# Reading changes to a minibinder for the head-to-tail stopper

Target, the head-to-tail stopper: MNAVVRKARKKPVDIEFMVWPGGAASATPVINWVLEMGGTARWREADATLPELITIDTLEGTMQASPGDVIIRGVEGEFYPCKPGIFRKTYDILEED

Starting binder: SEASRRRFFADLLKAAEKSLKENKGDGPVPVLVRGNPLPMTRKERLILAKQASYAIRFYSGRSLEVLAEAVKLYMKKKFGYKDPDQ

Structure prediction before any mutation:
């Protein structure tokens, strides 16, 4: 038996995030943030068949975000999307002084 | 305009690629982008060249507009870029 389901608990780490509500105007600061972090990003306008999205490219891989997604930058510099409901259940937003 | 945004990316790509060819070190060197000498590291030159190349090859309309705004904002914040088309 080579593969079995096992359990682990994730170590607590702080992450950075932006919420992208959708739309061209809100995409600009997301793209800027990705550039500041050393990646590239782009926004695609919706068409008749496909909704708008943001694509982020880094050395760690490519990710896509949909309107309403929380865009998370993890501790390895990777970007990944998180649905807002899941984000609320799994993260505490840290207070800024 | 779209033509102006395409010229911006073409100029950016050309300047970044020329600098990457001429300057092999990692440290910042001045890169002349549309009359602005911008101190860019090798990583910054690579990122901007990649972004500009993609913009020219694949984008138009509103998507190109958003990309140009974001890249110019990045360059303004990071290097003090002043857009001559503004």
């Amino acid at each position: 038996m080579n593969a079995v389901v096992r359990k682990a608990r994730k170590k607590p780490v702080d992450i950075e995030f932006m919420v992208w509500p959708g739309g061209a105007a809100s995409a600009t600061p997301v793209i800027n943030w990705v550039l500041e972090m050393g990646g590239t990003a782009r926004w695609r306008e919706a068409d008749a068949t496909l909704p708008e999205l943001i694509t982020i490219d880094t050395l760690e891989g490519t990710m896509q975000a949909s309107p309403g997604d929380v865009i998370i930058r993890g501790v390895e510099g990777e970007f990944y999307p998180c649905k807002p409901g899941i984000f609320r259940k799994t993260y505490d937003i840290l207070e800024e002084d | 305009s779209e033509a102006s945004r395409r010229r911006f990316f073409a100029d950016l790509l050309k300047a970044a690629e020329k600098s990457l060819k001429e300057n092999k070190g990692d440290g910042p060197v001045p890169v002349l982008v549309r009359g602005n000498p911008l101190p860019m590291t090798r990583k910054e030159r690579l990122i901007l060249a990649k972004q500009a190349s993609y913009a020219i090859r694949f984008y138009s309309g509103r998507s190109l507009e958003v990309l140009a705004e974001a890249v110019k904002l990045y360059m303004k914040k990071k290097f003090g870029y002043k857009d001559p088309d503004q």

Every structure and outcome here comes from computer prediction, and none has been measured experimentally.

## Candidate 1

What does I47A+Y54V+A70L do to the starting binder?

The set is computed to be strongly unfavorable. In the starting design, binder I47 and Y54 of helix 2 rest on target G38 and R42, and A70 of helix 3 meets target T28 and I31. The candidate has no reliable placement on the target. Shrinking two side chains while enlarging a third may spoil the fit, but their effects cannot be separated.

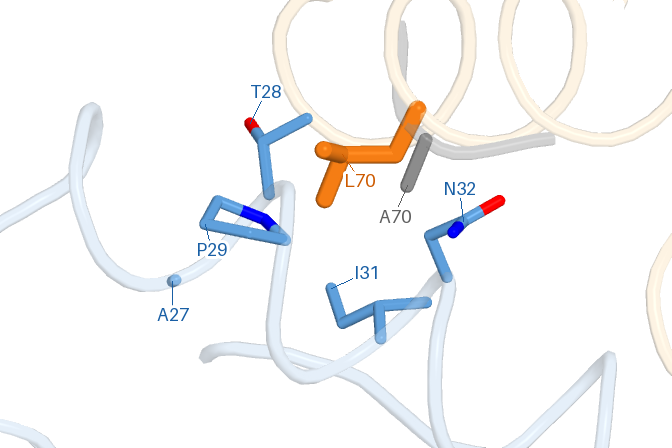
A70L laid onto the earlier pose near target T28 and I31, with the old side chain gray, the new one orange and target residues blue. Only one of the repeated predictions is pictured each time, with dashes for its possible hydrogen bonds; the text follows the consensus of the predictions, so the two can differ.

## Candidate 2

How does F58Y compare with the running best, still the starting design?

The calculation is essentially indifferent, and the change is not kept. Neither ring at this helix 2 position makes lasting contact with the target, so the added hydroxyl probably has little to act on.

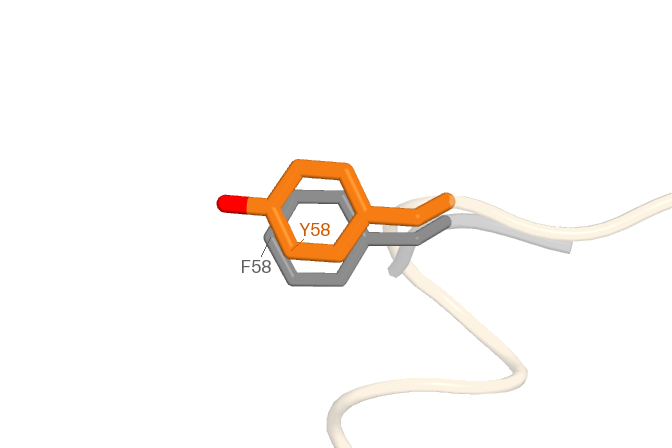
F58Y, with no target residue near enough to be drawn.

## Candidate 3

What follows from Q51V+L73M?

The pair is disfavored by the calculation. Binder Q51, in helix 2, lies against target T40 and hydrogen bonds to the backbone of target A41. Valine still touches T40 but has no polar group for that bond. In helix 3, methionine meets target N32 as leucine does, while binder S63 loses its bond to the target E45 backbone. The missing hydrogen bonds plausibly explain the setback.

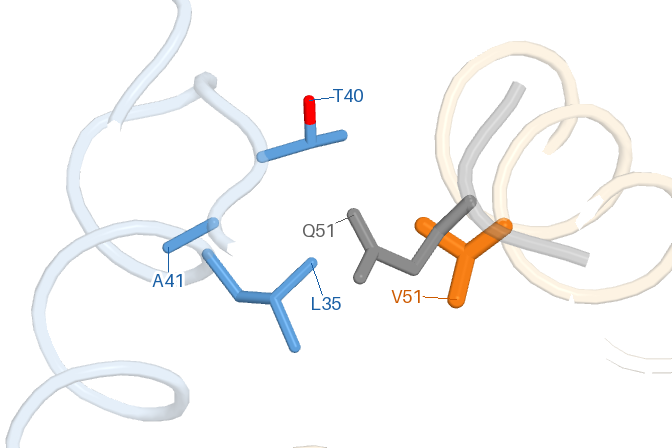
Q51V beside target T40 and A41.

## Candidate 4

How does the binder fare with I47S+L67S?

The pair is predicted to destabilize the complex greatly. Binder S47 trades packing on target G38 for a hydrogen bond to the target G39 backbone. In helix 3, L67 only grazes target I31 and A41, and serine loses even that. Binder Y54 also leaves target R42. One new polar bond seems a poor exchange for two hydrophobic side chains.

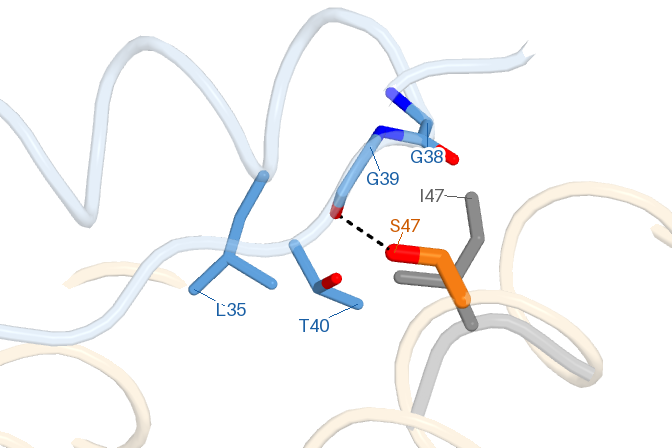
I47S near target G38 and G39.

## Candidate 5

What is the effect of Y54G+L67F+Y74R?

The calculation heavily disfavors it, and no trustworthy pose emerges. Glycine removes the binder ring that lies on target R42, and phenylalanine adds bulk near target I31 and A41. Arginine replaces Y74 of helix 3, which rests on target L35 and E36 and bonds through its backbone to target N32. Any of the three could be responsible.

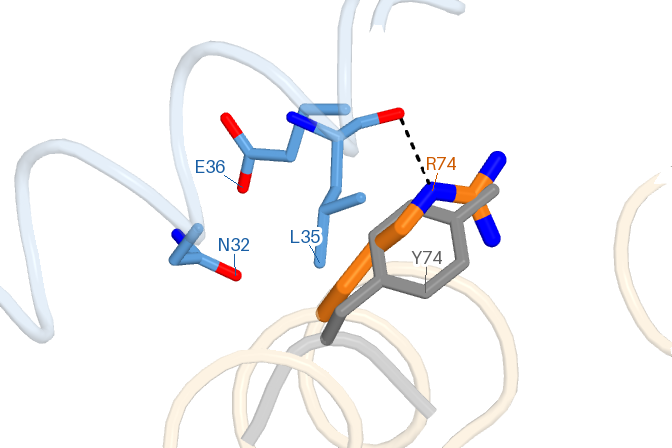
Y74R with target N32, L35 and E36.

## Candidate 6

What happens with R62F+S63D?

This pair is computed to be highly unfavorable. Early in helix 3, binder R62 lies against target W43 and E45, while S63 touches W43 and hydrogen bonds to the backbone of both. The candidate's placement is too uncertain to show new contacts. Losing a positive charge and a hydroxyl beside this acidic residue may matter, though neither change is tested alone.

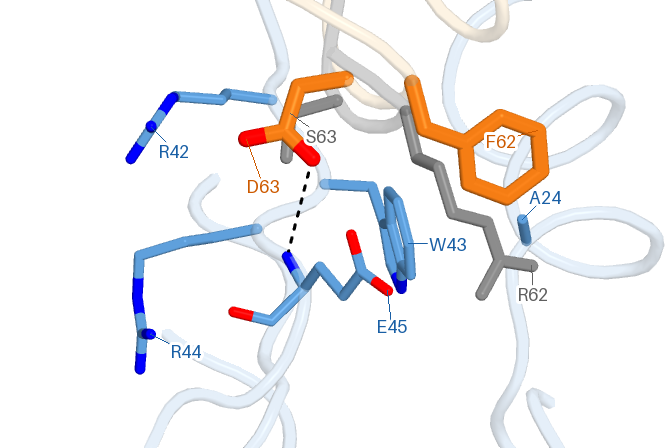
R62F+S63D near target W43, R44 and E45.

## Candidate 7

What does A70Y do on its own?

A large destabilization is predicted, with no dependable pose. Binder A70 sits against T28 and I31 of a target helix, and a tyrosine ring probably cannot fit where a methyl group does. Crowding could also have contributed to candidate 1, which puts leucine here.

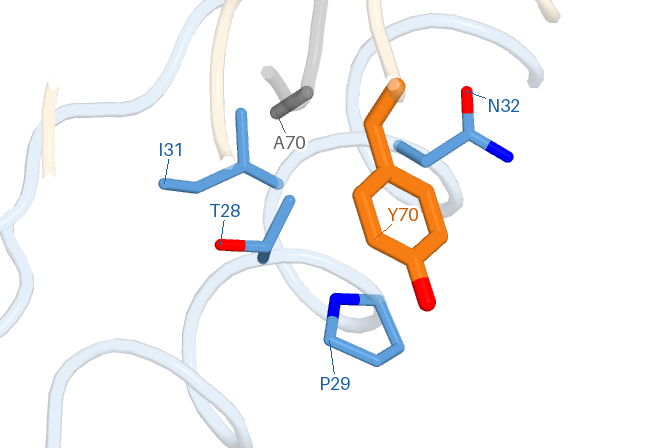
A70Y beside target T28, I31 and N32.

## Candidate 8

Where does R62N+E69N+Y74T stand?

It is computed to be unfavorable. In helix 3, N62 keeps touching target W43 and E45 and hydrogen bonds to E45, while position 69 skims target T28 before and after. T74 retains the tyrosine's contacts and adds a bond to target N32. Binder K77 and K78 gain contacts with target E36, but binder K50 leaves target T40. Extra hydrogen bonds evidently do not guarantee a better prediction.

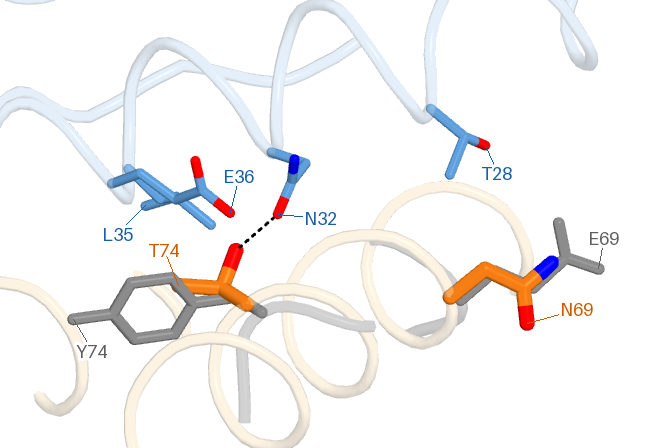
E69N+Y74T near target T28, N32, L35 and E36.

## Candidate 9

How does the single change K50L turn out?

The calculation disfavors it by a wide margin. Lysine and leucine at this helix 2 position both rest on target T40, so the contacts do not explain the result. Lysine's charge or longer reach may be what counts.

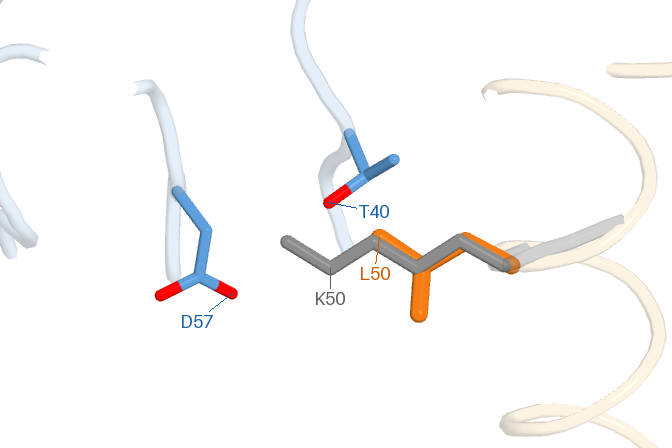
K50L with target T40 and D57.

## Candidate 10

What comes of I47L+Y54F?

The pair is predicted to stabilize the complex and becomes the running best. Where binder I47 touches only target G38, leucine also reaches target L35, G39 and T40. F54 stays on target R42, suggesting that the ring suffices without its hydroxyl. Binder Y59, in the loop after helix 2, gains a hydrogen bond to the target W43 backbone. Neither change can be credited alone.

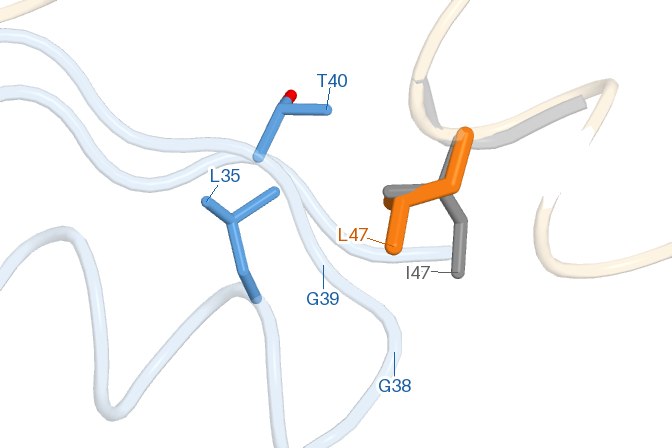
I47L among target L35, G38, G39 and T40.

## Candidate 11

What does Y74R alone do to the new running best?

It is computed to be very unfavorable, leaving no credible pose. Arginine might look like a partner for acidic target E36, but binder Y74 also covers hydrophobic target L35, which a charged group probably suits poorly. This change may likewise account for much of the outcome of candidate 5.

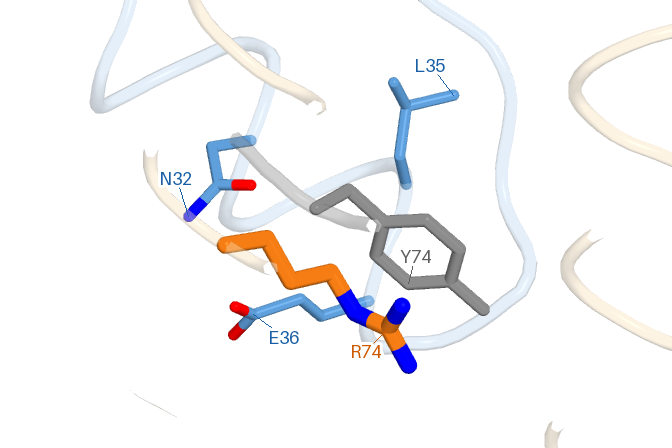
Y74R near target L35 and E36.

## Candidate 12

How is L67V+K77I judged?

The calculation strongly disfavors it and cannot place the binder with confidence. Binder K77, in helix 3, forms a salt bridge with target E36 that isoleucine cannot make. Valine shortens a side chain that only brushes target I31 and A41. Both are β-branched, which helices tolerate less well, so the salt bridge is only one possible cause.

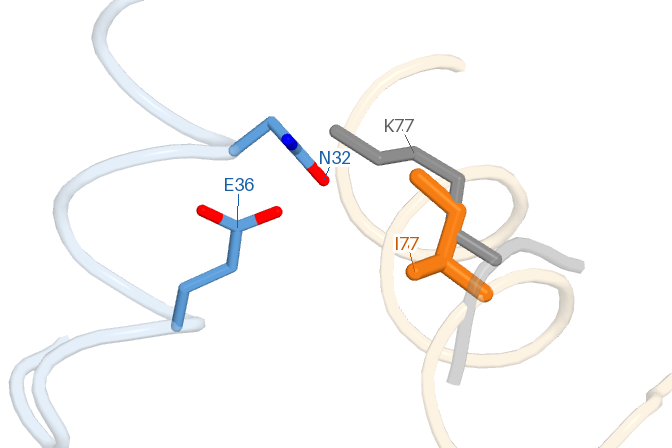
K77I beside target N32 and E36.

## Candidate 13

What results from A10E+R62K+S63E?

The trio is favored by the calculation and is carried forward as the running best. Binder position 10, in helix 1, has no lasting target contact either way. R62 in the previous design touches target W43 and forms a salt bridge with target E45, whereas K62 lies on target A24 and W43. E63 gives up serine's bond to the W43 backbone, keeps the one to the E45 backbone, and rests along target W43 and R44.

A longer, acidic side chain may suit the neighboring arginine, though no change is isolated. Since the aspartate in candidate 6 is also acidic, charge alone is unlikely to be the whole explanation.

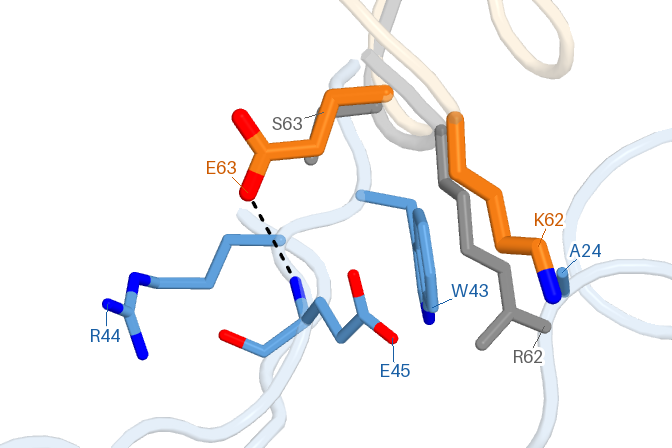
R62K+S63E with target A24, W43, R44 and E45.

## Candidate 14

How does E63H+L67A+K77L compare?

The set is predicted to destabilize the complex severely, and its pose is unreliable. Histidine replaces the binder glutamate along target W43, R44 and E45. Alanine cuts back L67, which now rests on target I31, and leucine cannot form the salt bridge to target E36. With three contact points altered, no single cause stands out.

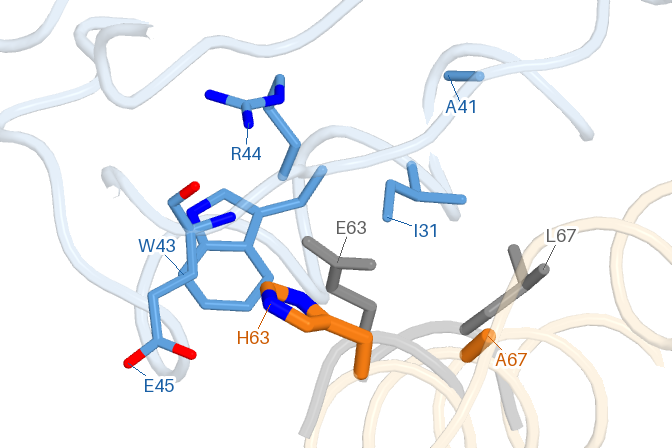
E63H+L67A laid onto the earlier pose near target I31, W43, R44 and E45.

## Candidate 15

What is the outcome of E63L+A70N?

It is computed to be sharply unfavorable, with no convincing placement. Leucine at binder position 63 lacks a polar group for the hydrogen bond to the target E45 backbone. Asparagine brings a larger, polar side chain to target T28 and I31. Crowding would fit the other changes at position 70, though either change here could be the cause.

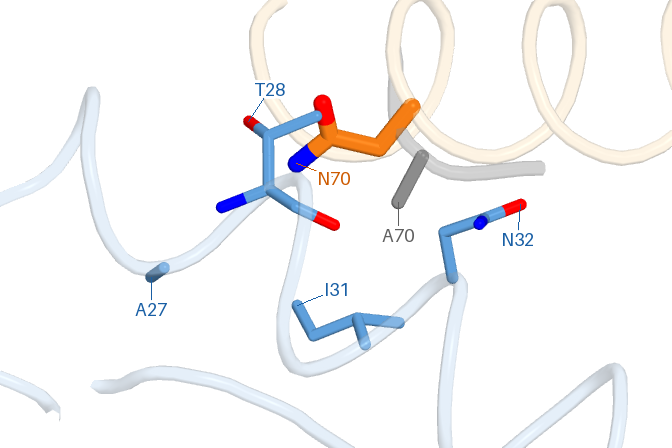
A70N laid onto the earlier pose near target T28 and I31.

## Candidate 16

What does L47I do to the running best?

The change is computed to be favorable and is kept. Binder L47 touches target L35, G38, G39 and T40, while the restored isoleucine touches only L35 and G38. The contacts do not explain the gain, though isoleucine's shape may fit better. This hints that candidate 10 owes its advantage to Y54F, but the surrounding sequence has changed since then.

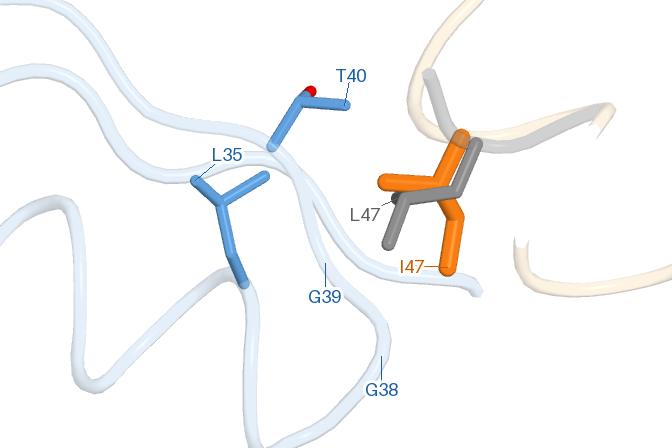
L47I beside target L35, G38, G39 and T40.

## The resulting design and what the target wants

Candidate 16 is the overall best. It differs from the start by A10E+Y54F+R62K+S63E and is predicted to be far more favorable, with a confidently modelled interface.

Its sequence: SEASRRRFFEDLLKAAEKSLKENKGDGPVPVLVRGNPLPMTRKERLILAKQASFAIRFYSGKELEVLAEAVKLYMKKKFGYKDPDQ

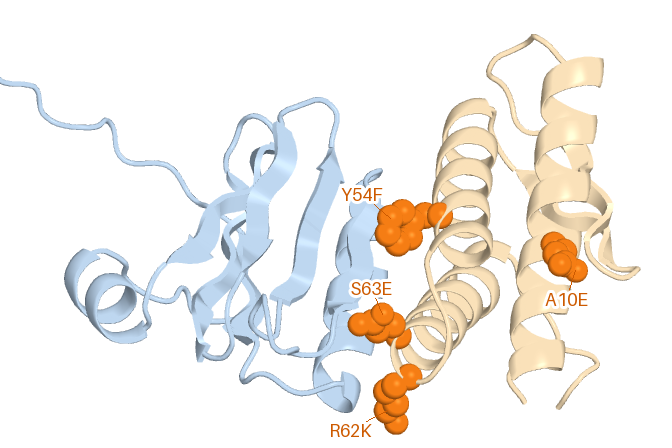
The whole final complex, target pale blue and binder pale orange, with side chains that differ from the start as orange spheres.

Along the target's strand and adjoining loops, the predictions favor hydrophobic isoleucine at binder position 47 against target L35 and G38, lysine at 50 on target T40, and glutamine at 51 bonding to the target A41 backbone. Binder rings at 54 and 59 lie on target R42. Binder K62 and E63, favored as part of a set, cover target W43, with E63 also reaching target R44 and the E45 backbone.

Along the target's helix, binder V66, E69 and L73 meet target A24, T28 and N32. The predictions favor small alanine at 70 against target T28 and I31, tyrosine at 74 over target L35, and lysine at 77 opposite target E36. Leucine at 67 also seems worth keeping.

The clearest changes to avoid are K50L, A70Y and Y74R, each strongly disfavored alone. Shrinking binder position 47 or 54 and replacing L67 or K77 are disfavored only in combinations, so those warnings are less certain.